Side-chain edits in a minibinder against a DUF1048 protein

The starting design is a 64-residue helical minibinder that lays its first and third helices against a mostly helical, acidic face of its target, a DUF1048 domain-containing protein from Lactobacillaceae. Every structure and every effect on binding described here comes from computation, not experiment.

Target sequence: MENFFKKIIGDKKEYKAFKKQAAELPSPYKETFEALEKYMWNFAKGDGFLKVQQEMLEIFQENAEEQVPVKNIIGDDPVKFCDDIMSQYPDDLWLITSQNKLRNQIKTLI

Starting binder sequence: SPLARALGQMAIFARRRGVSPAEAEEIYQEARRRVREEAAPEHGDDPLYILFAFREIVKERQAQ

Computed backbone of the complex, before any changes:
Amino acid sequence: MENFFKKIIGDKKEYKAFKKQAAELPSPYKETFEALEKYMWNFAKGDGFLKVQQEMLEIFQENAEEQVPVKNIIGDDPVKFCDDIMSQYPDDLWLITSQNKLRNQIKTLI
Amino acid sequence: SPLARALGQMAIFARRRGVSPAEAEEIYQEARRRVREEAAPEHGDDPLYILFAFREIVKERQAQ
Repeated sequence: MENFFKKIIGDKKEYKAFKKQAAELPSPYKETFEALEKYMWNFAKGDGFLKVQQEMLEIFQENAEEQVPVKNIIGDDPVKFCDDIMSQYPDDLWLITSQNKLRNQIKTLI
Repeated sequence: SPLARALGQMAIFARRRGVSPAEAEEIYQEARRRVREEAAPEHGDDPLYILFAFREIVKERQAQ
């Protein structure tokens, strides 16, 4: 059952490269990014989600080189930061898709 | 503030990409327009949406 997450991502080479780059971040950027990533994968649905993660990784790489404190990247609430990012890509979130499907199904019955 | 953080991130990215302050301001205004036109109304001024659009526009122009 190796890498069932890769089925969601769609490109196994891109995912491997992404994970390698994330692992190369210096502390505390590495641990922060990996925690955000782990939280967000609970909601992932499609290929666009890896692209969002790659963009976030680039931001972390740049800010690590500039020594920007993590708090100045994500603010005070890491959950809010992730949710704000994910809200940009509602079609890539299975929860949002499932919520809309339920709404549409019930709409025809009430 | 989320706006201050996003503006700082745009400034860092612009500098690293060699984008002048004048061009960065132009791209920022374009990013705002793109977000207002494409995002749901409640997200039309969302700083993170604008940041991601800003980064996309820089990359688009540099890929010409």

From the binder's first helix, R15 and R16 form salt bridges in the target's E65 and E66 patch. From its third helix, L48, Y49 and F52 supply packing, while R55 and K59 pair with more target glutamates. Each mutant is built on the best design so far, called the current lead, which at first is this one.

The first mutant, L48K+F52K, changes the third helix, where L48 rests against target F81 and D84, and F52 against target E55, I59 and Q88. The predicted binding call is a large loss. No reliable bound arrangement emerges. Charged lysines probably suit these packing sites poorly, although neither edit can be blamed alone.

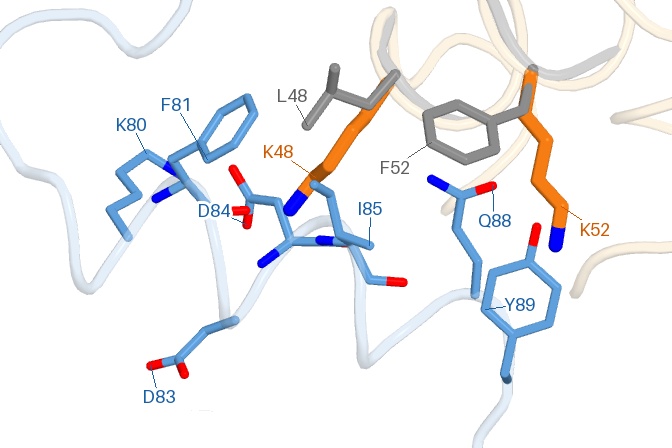
L48K+F52K is overlaid on the lead's pose near target F81, D84 and Q88, with old side chains gray, new ones orange and target residues blue. In every panel, a dashed line is a polar contact in that particular model; a bond that most other predictions lack is treated as absent in the text.

I12M+F52Y alters binder I12, which only grazes target N63, E66 and V68, and adds a hydroxyl to the ring lying against target I59. What it produces in the model is much weaker binding. The binder's placement becomes uncertain. Burying a hydroxyl can be costly, but the flexible methionine could also be responsible.

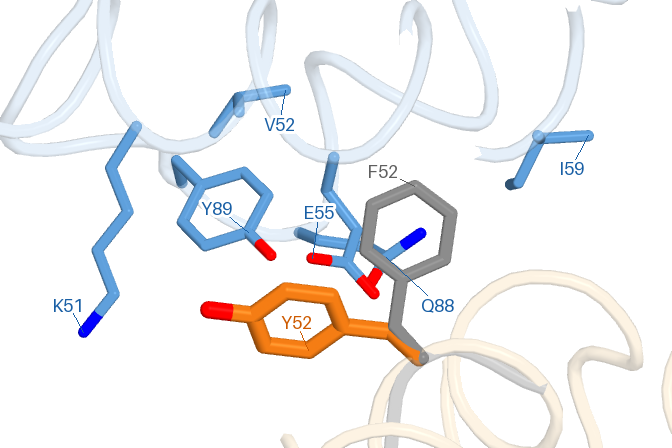
F52Y is overlaid on the lead's pose beside target V52, E55, I59 and Q88.

L51I edits a third-helix leucine that lightly brushes target I59. Relative to the current lead, it is likely very detrimental to binding. Isoleucine makes the same faint contact, so the contacts do not explain the result. Its branching next to the backbone may be less comfortable in this helix.

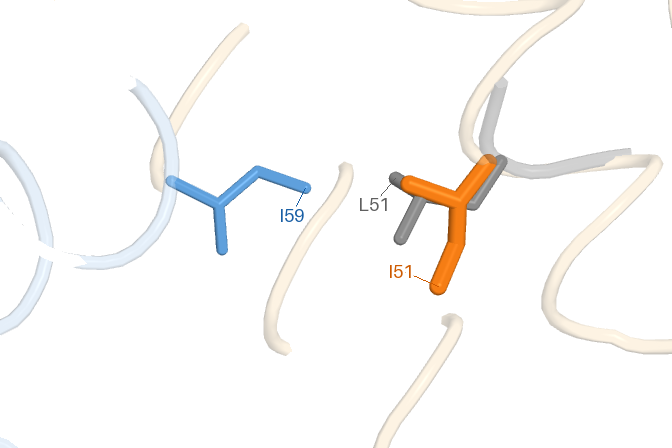
L51I is shown with target I59.

F13L+R15L puts leucines in the first helix, where F13 leans on target E62 and R15 pairs with target E66. The computed call is a large loss of binding. The model finds no convincing complex. Leucine cannot form a salt bridge or offer a flat aromatic face, and either deficit might matter.

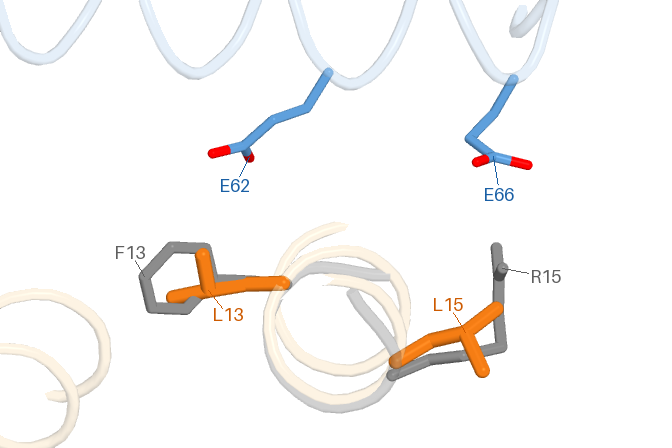
F13L+R15L appears beside target E62 and E66.

R5Y+R15K replaces the binder arginine lying against target N72 and G75, along with the one paired with target E66. The expected result is far weaker binding. With no dependable pose, the cause stays open: lysine keeps the charge but has less reach, while tyrosine gives up the charge for a rigid ring.

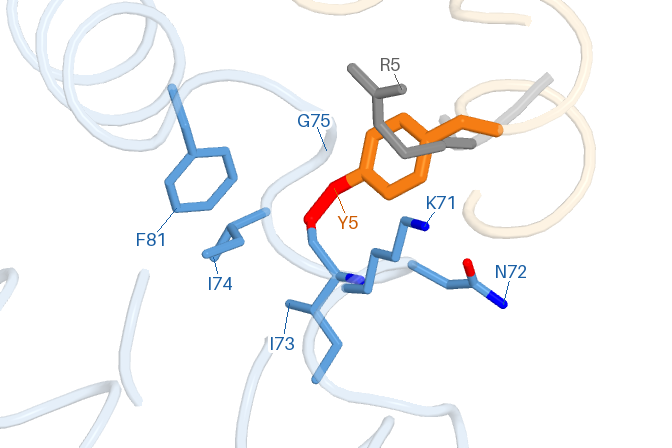
R5Y is shown near target K71, N72, I73, I74 and G75.

F52R changes only the binder ring that meets target E55, I59 and Q88. It is predicted to be strongly detrimental to binding. The mutant cannot be placed with confidence, even though arginine might seem a good partner for target E55. This site probably needs nonpolar packing more than charge, which also fits the mutants containing lysine or tyrosine here.

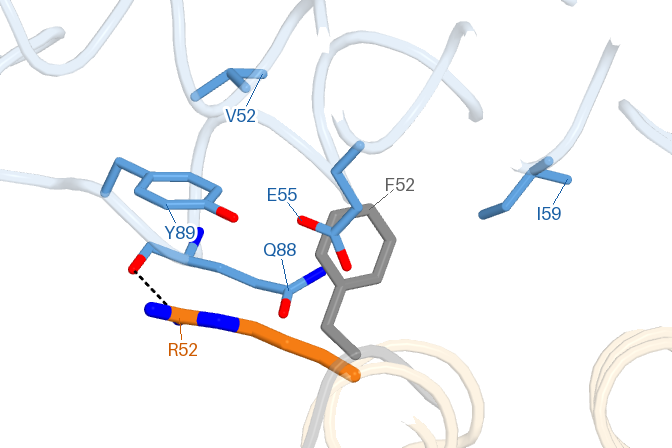
F52R appears among target V52, E55, I59 and Q88.

Q9K+R55G edits binder Q9, hydrogen-bonded to target N63, and binder R55, which lies against target E55 and I59 and forms salt bridges with target E55, E58 and E62. The modelled binding call is a large loss. No trustworthy pose remains. Glycine cannot make those bridges and tends to loosen helices, a plausible cause, though the lysine's share is unknown.

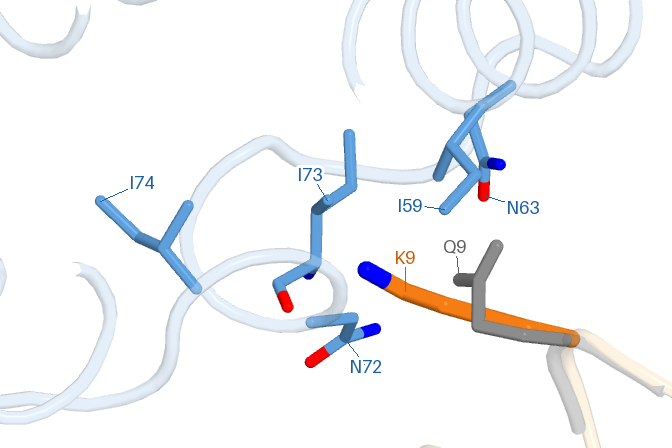
Q9K is overlaid on the lead's pose near target I59, N63 and I73.

R5N shortens the first-helix side chain resting on target N72 and G75. What it produces is essentially unaltered predicted binding, and the starting design stays the current lead. Asparagine still touches target N72 and hydrogen-bonds to its backbone. Elsewhere, binder D46 no longer sits near the like-charged target D84, while binder L48 and Y49 lose packing with target D84 and S87 respectively. These changes may cancel.

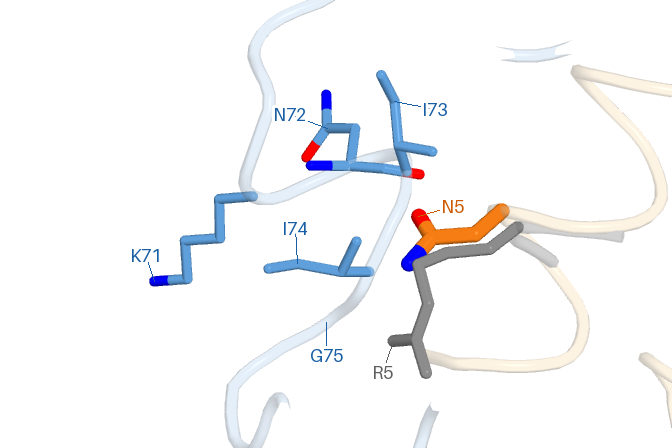
R5N is shown beside target N72, I73 and G75.

F13H swaps the binder ring lying against target E62 for a smaller, polar one. It is likely detrimental to binding relative to the current lead. Histidine keeps the contact and adds a hydrogen bond to it, but binder Q9 shifts from target N63 to the backbone of target I73. Binder Y49 also loses packing with target S87, and binder D46 is no longer close to target D84. The new bond apparently does not repay the smaller nonpolar surface and the rearrangement.

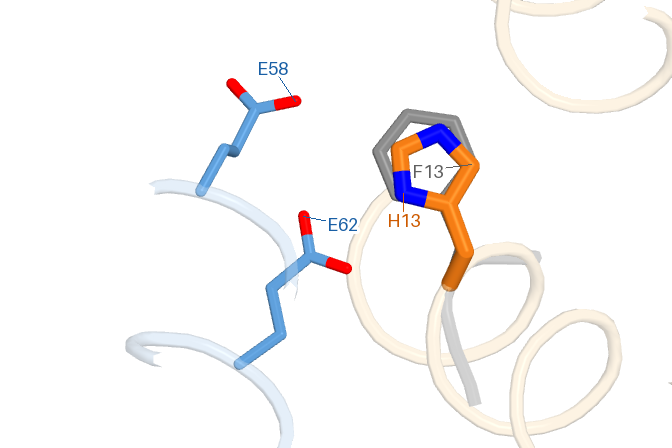
F13H appears with target E58 and E62.

I12L moves the branch point of the first-helix residue that skims target N63, E66 and V68. The predicted binding call is a gain, and this mutant becomes the current lead. Leucine now sits firmly against target E66. Its shape probably reaches the nonpolar stem of that glutamate better, and it is also a good helix former.

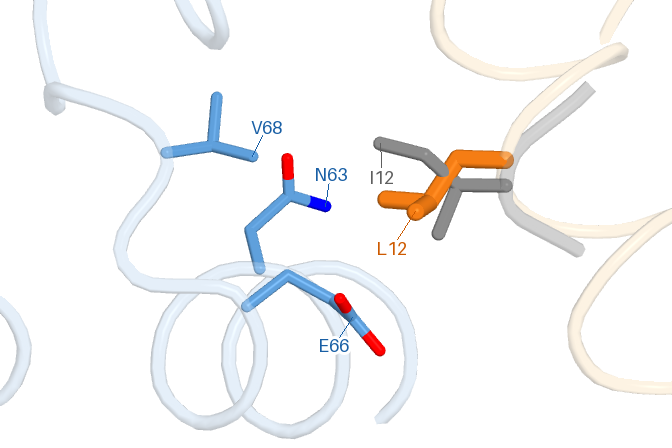
I12L is shown with target N63, E66 and V68.

D46N+L48V edits a loop aspartate with no lasting target contact in the current lead, and the third-helix leucine that now touches target F81 and I85. The pair produces tighter computed binding, so both edits join I12L in the current lead. Binder N46 hydrogen-bonds to target D84, binder V48 nestles against target D84 and I85, and binder F52 also reaches target I85. A neutral amide can donate a hydrogen bond where an acid would be repelled, and the smaller valine may let the helix settle closer. Neither edit is tested alone.

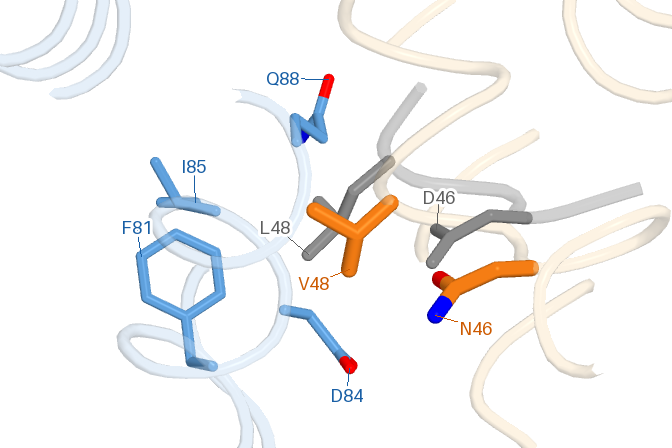
D46N+L48V appears near target F81, D84, I85 and Q88.

E30Q+E37R replaces glutamates on the binder's second helix, neither in steady touch with the target. The pair is likely about neutral for binding and is not kept. The new side chains make no lasting contact either, suggesting that a more positive binder gains little unless the charge meets a partner.

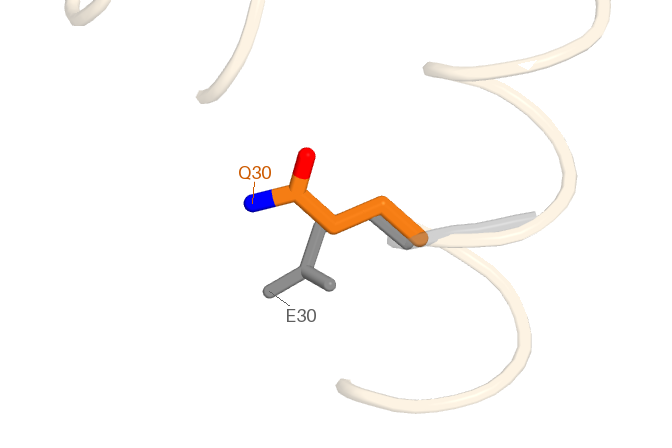
E30Q is shown with no target residue close enough to draw.

E37R alone reverses the charge at one of those noncontacting binder positions. The computed binding call is essentially no change, and the current lead stands. The arginine stays clear of the target. Taken with the previous mutant, this implies that E30Q also does little.

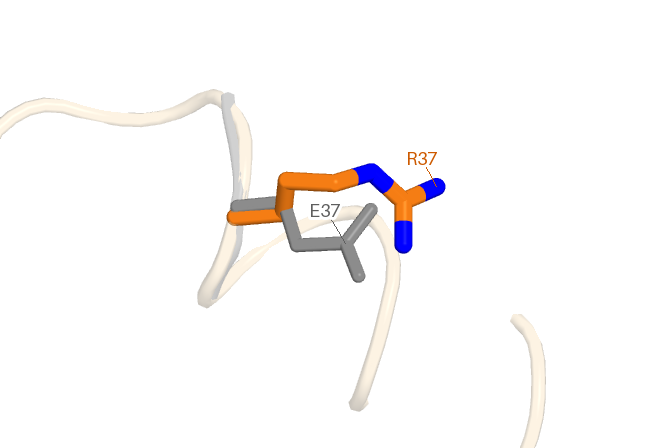
E37R is shown without target residues, as none lies nearby.

R16H edits the first-helix arginine that lies along target E62 and forms salt bridges with target E65 and E66. It produces weaker binding in the model. Histidine still touches target E62, as binder L12 now does too, but the bridges are gone. A short, mostly neutral side chain probably cannot serve this acidic patch.

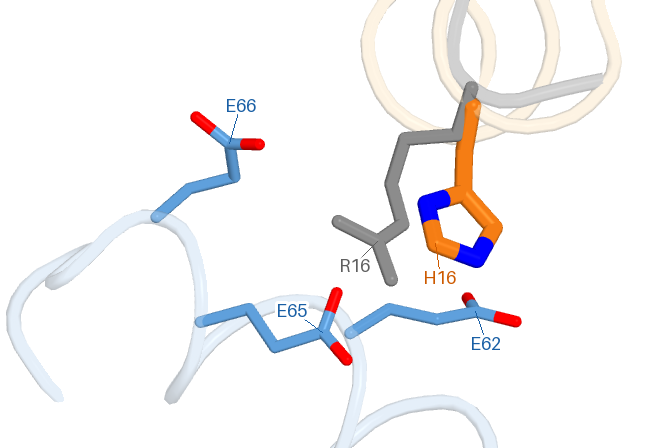
R16H appears beside target E62, E65 and E66.

R5Y+R16K changes that same bridging arginine together with binder R5, which in the current lead runs along target N72, I73, I74 and G75. The pair is likely detrimental to binding. Lysine preserves the bridges and the packing, whereas tyrosine touches only target N72 and G75; binder Q9 gains a hydrogen bond to the backbone of target N72. The narrower contact makes tyrosine a suspect, consistent with R5Y+R15K, but no mutant isolates it.

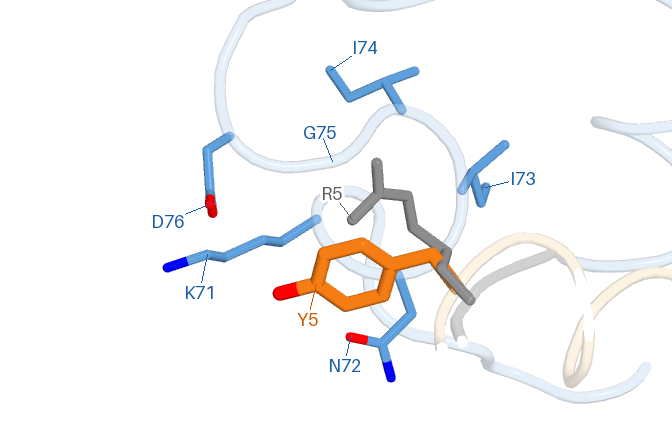
R5Y is shown along target N72, I73, I74 and G75.

S20P puts proline at a binder loop position with no persistent target contact. The predicted binding call is about no change, and the edit is not carried forward. Proline does not engage the target either, so any stiffening of this loop seems unimportant to the interface.

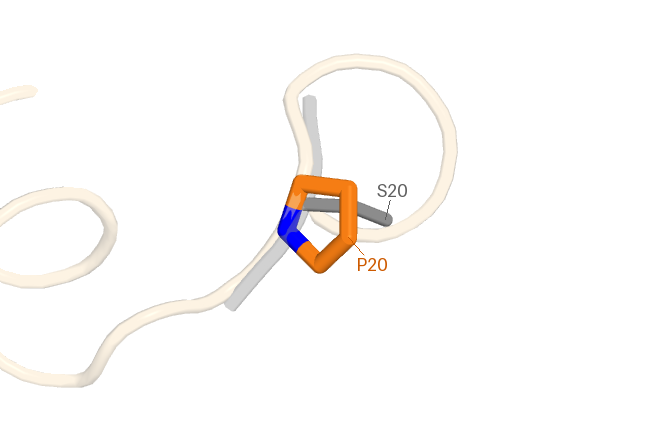
S20P is shown with no target residue within drawing range.

The best design overall is I12L+D46N+L48V, with a confidently modelled interface and predicted binding far better than that of the start.

Final binder sequence: SPLARALGQMALFARRRGVSPAEAEEIYQEARRRVREEAAPEHGDNPVYILFAFREIVKERQAQ

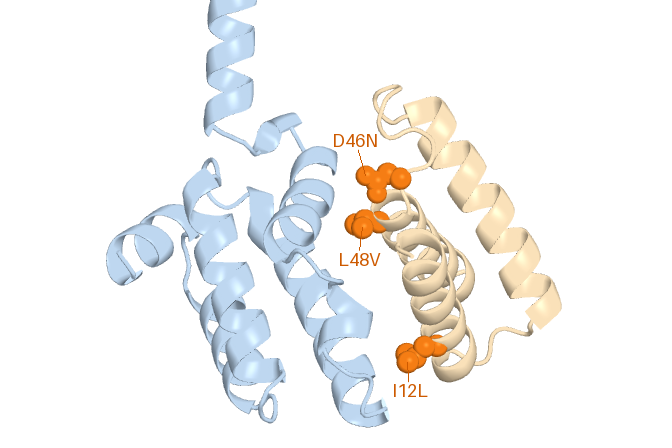
The whole final complex shows the target in pale blue, the binder in pale orange, and the I12L, D46N and L48V side chains as orange spheres.

Against this target, the predictions favor positive side chains placed directly at its glutamates: binder R15 and R16 at the target's E65 and E66 patch, and binder R55 and K59 around target E55 and E58. They also favor well-fitted nonpolar packing, with binder F52 against target V52, I59 and I85, binder F13 against target E62, and leucine over isoleucine at binder position 12. Near target D84, they prefer a neutral hydrogen-bond donor at binder position 46 together with a compact valine at 48. The best design also retains hydrogen bonds from binder Q9 and Y49 to target N63 and S87 respectively, and binder position 5 accepts asparagine about as well as arginine in the starting design.

The predictions argue against charged or more polar replacements for binder F52, histidine at binder positions 13 or 16, and removing the bridging arginines. Even the conservative L51I carries a large predicted cost, while the charge and loop edits tried away from the interface bring no expected benefit.